# Designing a minibinder against a Rhodopirellula pseudouridine synthase

The target is an RsuA/RluA-like pseudouridine synthase domain-containing protein from Rhodopirellula sp. MGV, of a family that converts uridine in RNA to pseudouridine. The site spans several loops, a neighbouring helix and nearby strands, and is rich in arginine and lysine.

Target sequence: MPHLPMNDSEIEVVWQCDCALAINKPYGVATQAPAGIDSVETQLIRQLSRHGEYLTFPHRLDRAVSGVLLVALTKRAARLLSGQFATRKTAKHYVAVVEGIVETDNQADVRWEDQLLKLPGKPQTQVVPPNTEGAKQAITDVRVLDQYPDEDRTRLALRPLTGRMHQLRVQCASRGTPIVGDQLYGASQSIQTDIGERILLHAEKLEFHNPSTGRRETAIAPCPF

The starting binder has 63 residues, with an N-terminal loop leading into three helices: MDEIDDKEWNIRQIIRFLEIYLDYDFNKKEKKILYEILSKFNEDELEAILIIIFELMEEQEKR

All structures and binding outcomes here are computational estimates, and none has been measured. Each design is built from, and compared with, the current lead, the best design up to that point.

## 1. Position 54

Q: What does F54E do to the starting binder?

A: Predicted affinity is about the same, so the starting binder remains the lead. Phe54, in the third helix, rests against the target's Gly83, whereas glutamate only grazes the target's Ala86. The aromatic contact appears dispensable here.

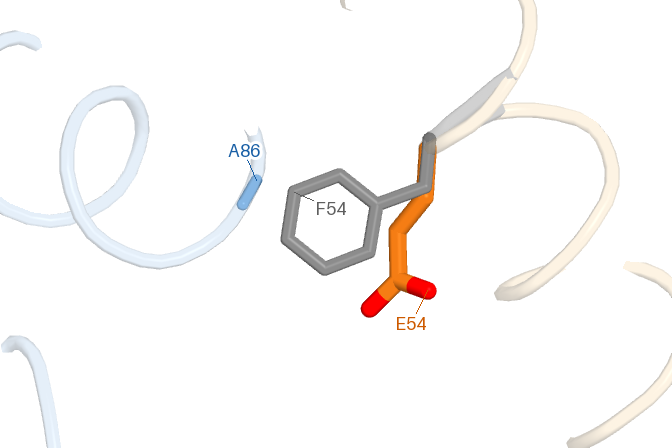
F54E near target Ala86, with the old binder laid onto the new pose, the old side chain in gray, the new in orange and target residues in blue. In every panel, a dashed line is a polar contact in that particular model; a bond that most other predictions lack is treated as absent in the text.

## 2. Positions 3 and 61

Q: How does E3R+E61H fare?

A: It is expected to be a weaker binder and is dropped. In the lead, Glu3 lies against the target's Ala30 and Arg63 and hydrogen-bonds to the Arg63 backbone, while Glu61 in the third helix just reaches the target's Arg79. Removing acids that face arginines may cost electrostatic attraction, but the variant has no reliable pose in which to check this.

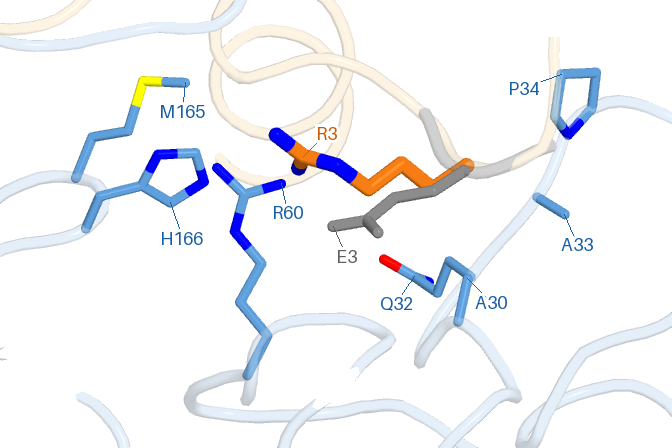
E3R with target residues including Ala30, Gln32 and Arg60.

## 3. Position 2

Q: What follows from D2L?

A: Predicted affinity increases, and this design becomes the lead. Asp2, in the N-terminal loop, contacts the target's Ile37; leucine keeps that contact and also reaches the target's Arg63. A nonpolar side chain probably suits Ile37 and the aliphatic stem of the arginine better than a carboxylate, which is costly to strip of water.

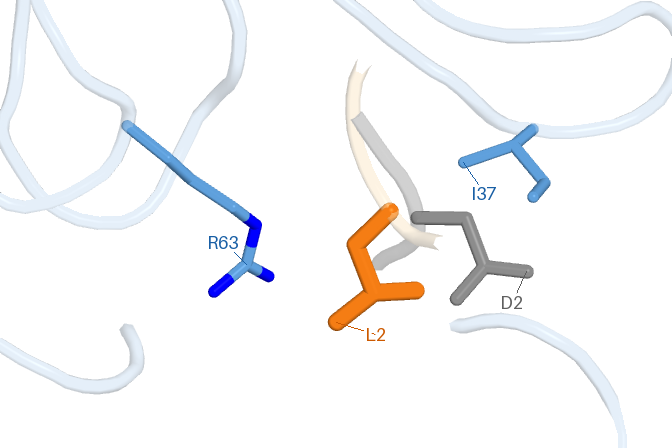
D2L beside target Ile37 and Arg63.

## 4. Positions 4, 12 and 19

Q: What is the effect of I4L+R12Y+E19G?

A: The combination is predicted to destabilize the complex greatly, and the lead stands. In the lead, Ile4 sits against the target's Gln32, Ala33 and Pro34, with a backbone-to-backbone hydrogen bond to Gln32. In the first helix, Arg12 forms a salt bridge with the target's Glu41, and Glu19 brushes the target's Lys75.

The variant cannot be placed with confidence, so its contacts are unknown. Glycine can loosen a helix, but any of these substitutions could contribute.

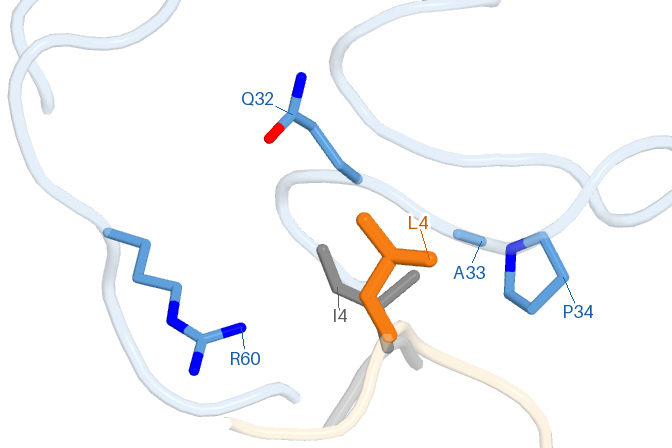
I4L with target Gln32, Ala33, Pro34 and Arg60.

## 5. Positions 4, 5 and 12

Q: How does I4L+D5S+R12Y compare with the current lead?

A: It is expected to be a stronger binder, and all three substitutions are carried forward. Leu4 still covers the target's Gln32, Ala33 and Pro34, but its backbone now bonds to the target's Arg60 in place of Gln32. Ser5, like the aspartate before it, hardly meets Arg60. Tyr12 gives up the salt bridge to the target's Glu41 and finds no consistent partner.

Since design 4 shares I4L+R12Y, the difference lies in keeping Glu19, adding Ser5, or both.

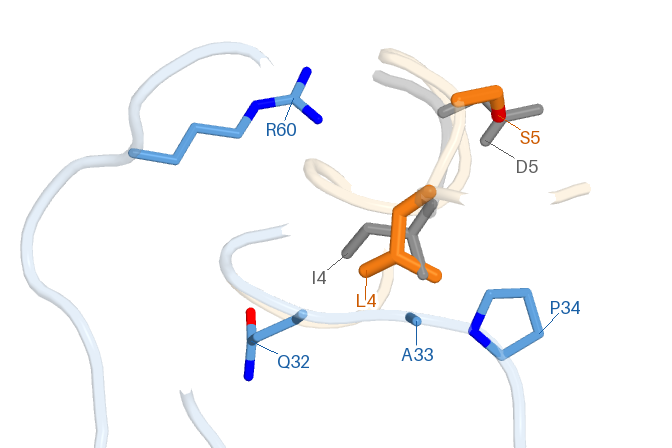
I4L+D5S near target Gln32, Ala33, Pro34 and Arg60.

## 6. Positions 2 and 4

Q: What happens with L2E+L4I?

A: Predicted affinity decreases sharply, and neither substitution is kept. Leu2 lies against the target's Arg63, but Glu2 only skims it and the nearby loop. Ile4 regains the backbone bond to the target's Gln32 yet loses Pro34, and the binder's Glu3 no longer packs against Arg63. The loop seems less snugly seated, consistent with the earlier preference for leucine over an acid at position 2, though the two effects cannot be separated.

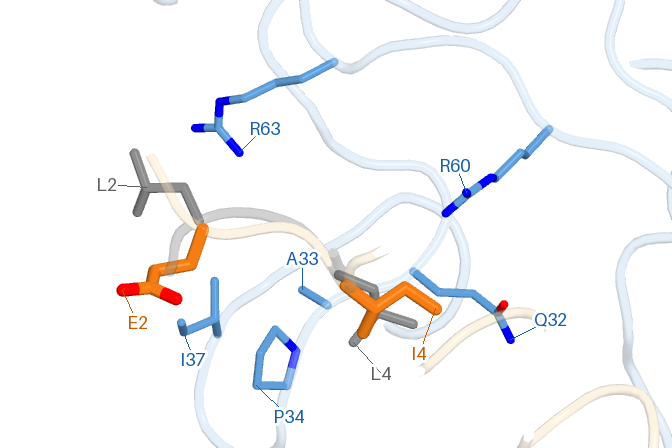
L2E+L4I with target residues including Pro34, Ile37 and Arg63.

## 7. Positions 1 and 16

Q: What does M1Q+R16M do?

A: The pair is predicted to stabilize the complex and gives a new lead. Gln1, like Met1, only brushes the target's Pro34 and Ile37. In the first helix, Arg16 hydrogen-bonds to the target's Gln32 and Thr56 and pairs with Glu41; Met16 keeps just the packing against Thr56.

Elsewhere, the binder's Gln13 gains a hydrogen bond to the target's Phe57 backbone, while its Trp9 loses the target's Gln32 and its Asp44 loses a salt bridge to the target's Lys136. A neutral side chain may settle more easily on this basic surface, but neither substitution is tested alone.

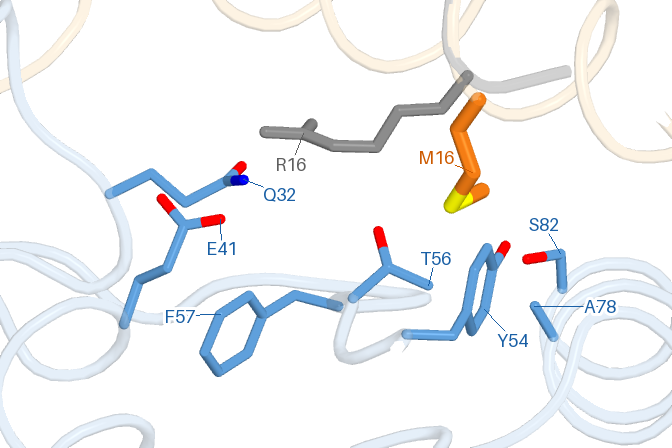
R16M among target residues including Gln32, Glu41, Thr56 and Phe57.

## 8. Positions 2 and 3

Q: What is the outcome of L2V+E3I?

A: This is expected to be a much weaker binder, so the lead is unchanged. In the lead, Leu2 and Glu3 both lie against the target's Arg63, and Glu3 hydrogen-bonds to its backbone. Valine has less reach than leucine, and isoleucine has no polar side-chain group. Either could unseat the loop, although no dependable pose emerges to show it.

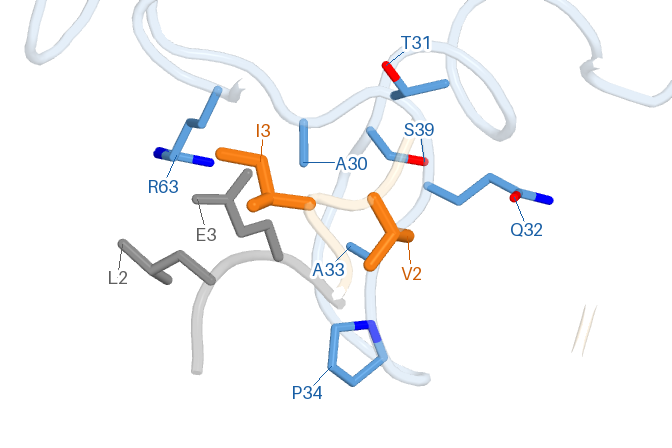
L2V+E3I laid onto the earlier design's pose, near target residues including Ala30, Pro34 and Arg63.

## 9. Positions 6 and 50

Q: How does D6E+L50G fare?

A: Predicted affinity increases, and both substitutions join the lead. Asp6, early in the first helix, forms salt bridges with the target's Arg60 and Lys118. The longer Glu6 keeps the Arg60 bridge and the packing against the target's Lys118 and Met165, but loses the Lys118 bridge. Position 50, in the third helix, has no lasting target contact with either residue, and the binder's Phe17 leaves the target's Ser82. These contacts do not explain the gain.

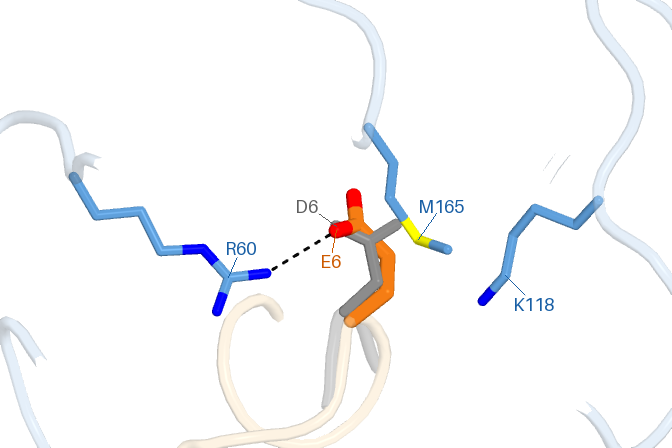
D6E with target Arg60, Lys118 and Met165.

## 10. Position 34

Q: What follows from L34Y?

A: The predicted stability of the complex is essentially unchanged, and the lead keeps Leu34. Neither leucine nor tyrosine at this second-helix position makes a steady target contact, which probably explains the tolerance. Packing between the binder's Tyr12 and the target's Gln32, present in the current lead, disappears without evident cost.

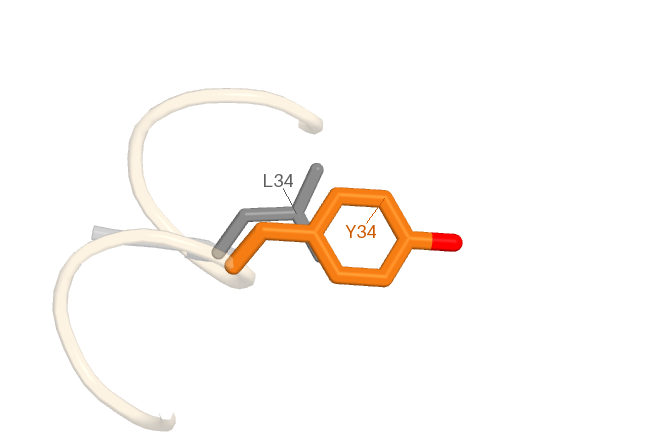
L34Y, with no target residue close enough to be drawn.

## 11. Positions 3 and 4

Q: What is the effect of E3D+L4K?

A: The pair is predicted to destabilize the complex severely and is discarded. Asp3 retains the contacts that Glu3 makes with the target's Arg63, but presses against the target's like-charged Asp62. Lys4 keeps the target's Gln32 and the backbone bond to Arg60 while losing Ala33 and Pro34. The hydrogen bond to the target's Phe57 backbone passes from the binder's Gln13 to its Tyr12. Charge repulsion and lost nonpolar packing are both plausible causes.

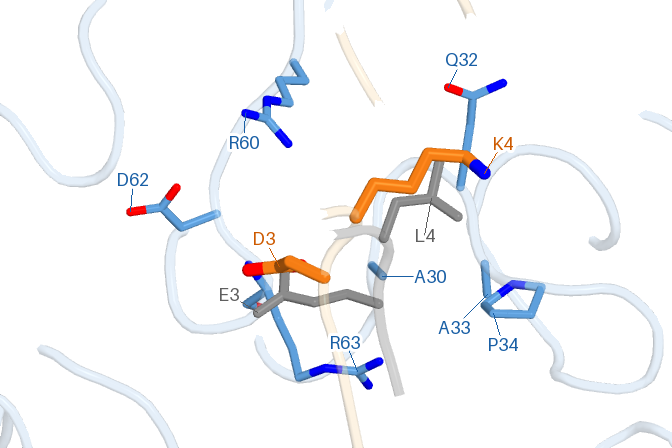
E3D+L4K with target residues including Ala33, Pro34, Asp62 and Arg63.

## 12. Positions 25 and 57

Q: How does D25N+M57I compare with the current lead?

A: It is expected to bind about as well, and the lead stays. In the loop after the first helix, Asn25 replaces the aspartate's salt bridge to the target's Lys75 with a hydrogen bond. In the third helix, Ile57 still lies against the target's Arg79 but lacks the backbone bond that Met57 makes to it. The binder's Glu61 also loses its salt bridge to the target's Arg76. This edge of the interface appears forgiving.

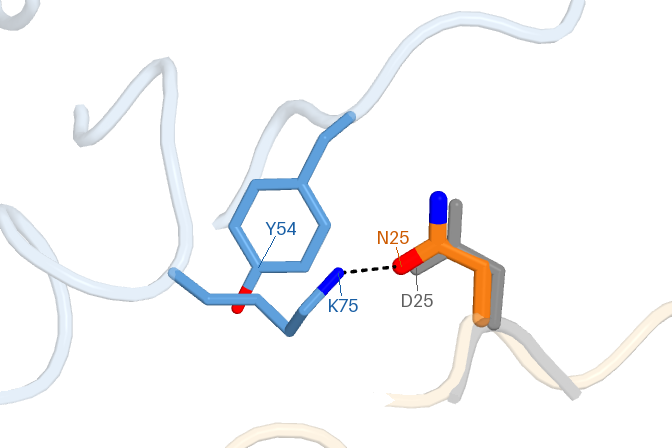
D25N near target Tyr54 and Lys75.

## 13. Positions 4 and 58

Q: What happens with L4K+E58D?

A: Predicted affinity decreases steeply, so the lead is retained. Lys4 contacts the target's Gln32 and Ala33 and adds a backbone bond to Gln32, but again misses Pro34. Glu58, in the third helix, only grazes the target's Arg79, and Asp58 has no steady contact. The binder's Tyr12 again takes over from Gln13 in bonding to the target's Phe57 backbone, and its Trp9 gains packing against Phe57.

Both Lys4 designs fall far behind, suggesting that a positive charge is poorly suited to this nonpolar patch near the target's Arg60.

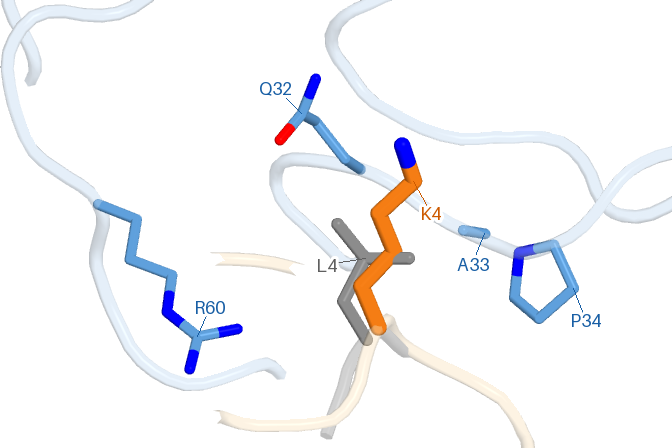
L4K with target Gln32, Ala33, Pro34 and Arg60.

## 14. Positions 1, 4 and 6

Q: What does Q1E+L4I+E6Q do?

A: A weaker binder is expected, and the substitutions are dropped. Gln1 rests on the target's Pro34, which Glu1 merely skims. Ile4 preserves the leucine's packing, but its backbone bonds to the target's Gln32 in place of Arg60. Gln6 still lies against the target's Lys118 and Met165, while its link to Arg60 changes from a salt bridge to a hydrogen bond. A looser hold on Arg60 may be responsible, though no single substitution is isolated.

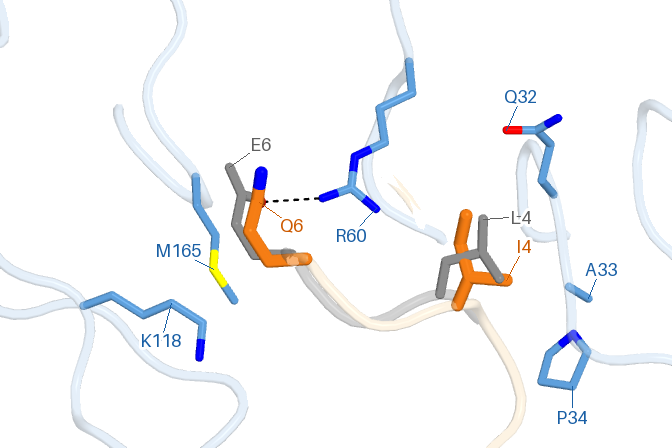
L4I+E6Q with target residues including Gln32, Arg60, Lys118 and Met165.

## 15. Positions 54 and 60

Q: What is the outcome of F54M+Q60K?

A: Predicted affinity holds roughly level, and the lead remains. In the third helix, Met54 keeps the target's Ala86 but loses Gly83, and Lys60 gives up the glutamine's hydrogen bond to the target's Arg79. The binder's Tyr12 also loses the target's Gln32, and its Glu61 loses the target's Arg76. As in designs 1 and 12, contacts along this helix seem to have some slack.

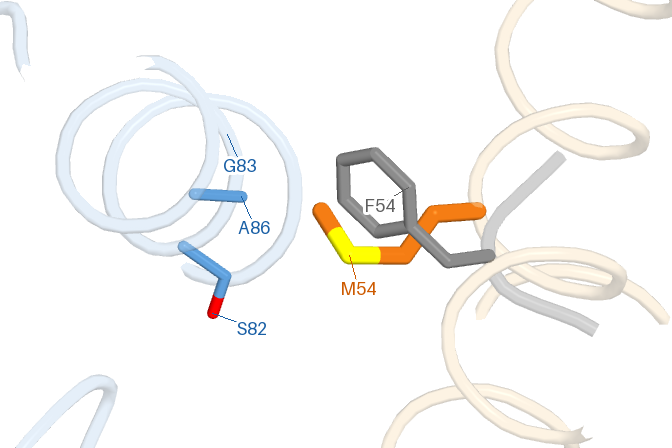
F54M near target Ser82, Gly83 and Ala86.

## The final lead and what the target favors

The best overall is design 9, which carries M1Q+D2L+I4L+D5S+D6E+R12Y+R16M+L50G. Its interface is modelled with confidence, and it is expected to be a much stronger binder than the start.

Final sequence: QLELSEKEWNIYQIIMFLEIYLDYDFNKKEKKILYEILSKFNEDELEAIGIIIFELMEEQEKR

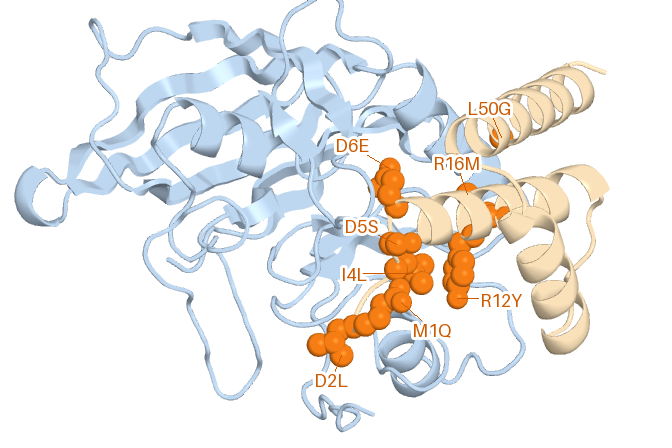
The final complex, with the target in pale blue, the binder in pale orange and side chains that differ from the start as orange spheres.

The predictions favor a closely fitted N-terminal loop. They point to leucine at position 2 against the target's Ile37 and Arg63, glutamate at 3 bonding to the Arg63 backbone, and leucine at 4 covering the target's Gln32, Ala33 and Pro34. Only Leu2 is supported by a single substitution; the rest is inferred from combinations.

In the first helix, they favor an acid at 6 paired with the target's Arg60, and neutral residues at 12 and 16 near the target's Gln32 and Thr56. The binder's Trp9, Gln13 and Ile20 also line the interface, and its Asp23, Glu43 and Glu47 pair with target lysines, but none of these is varied. Positions 25, 34, 54, 57 and 60 tolerate the substitutions tried.

The predictions argue against an acid or valine at 2, replacing Glu3, lysine at 4, removing the charge at 6, and possibly glycine at 19. Above all, they favor preserving the nonpolar packing and backbone hydrogen bonds of binder residues 2 to 4.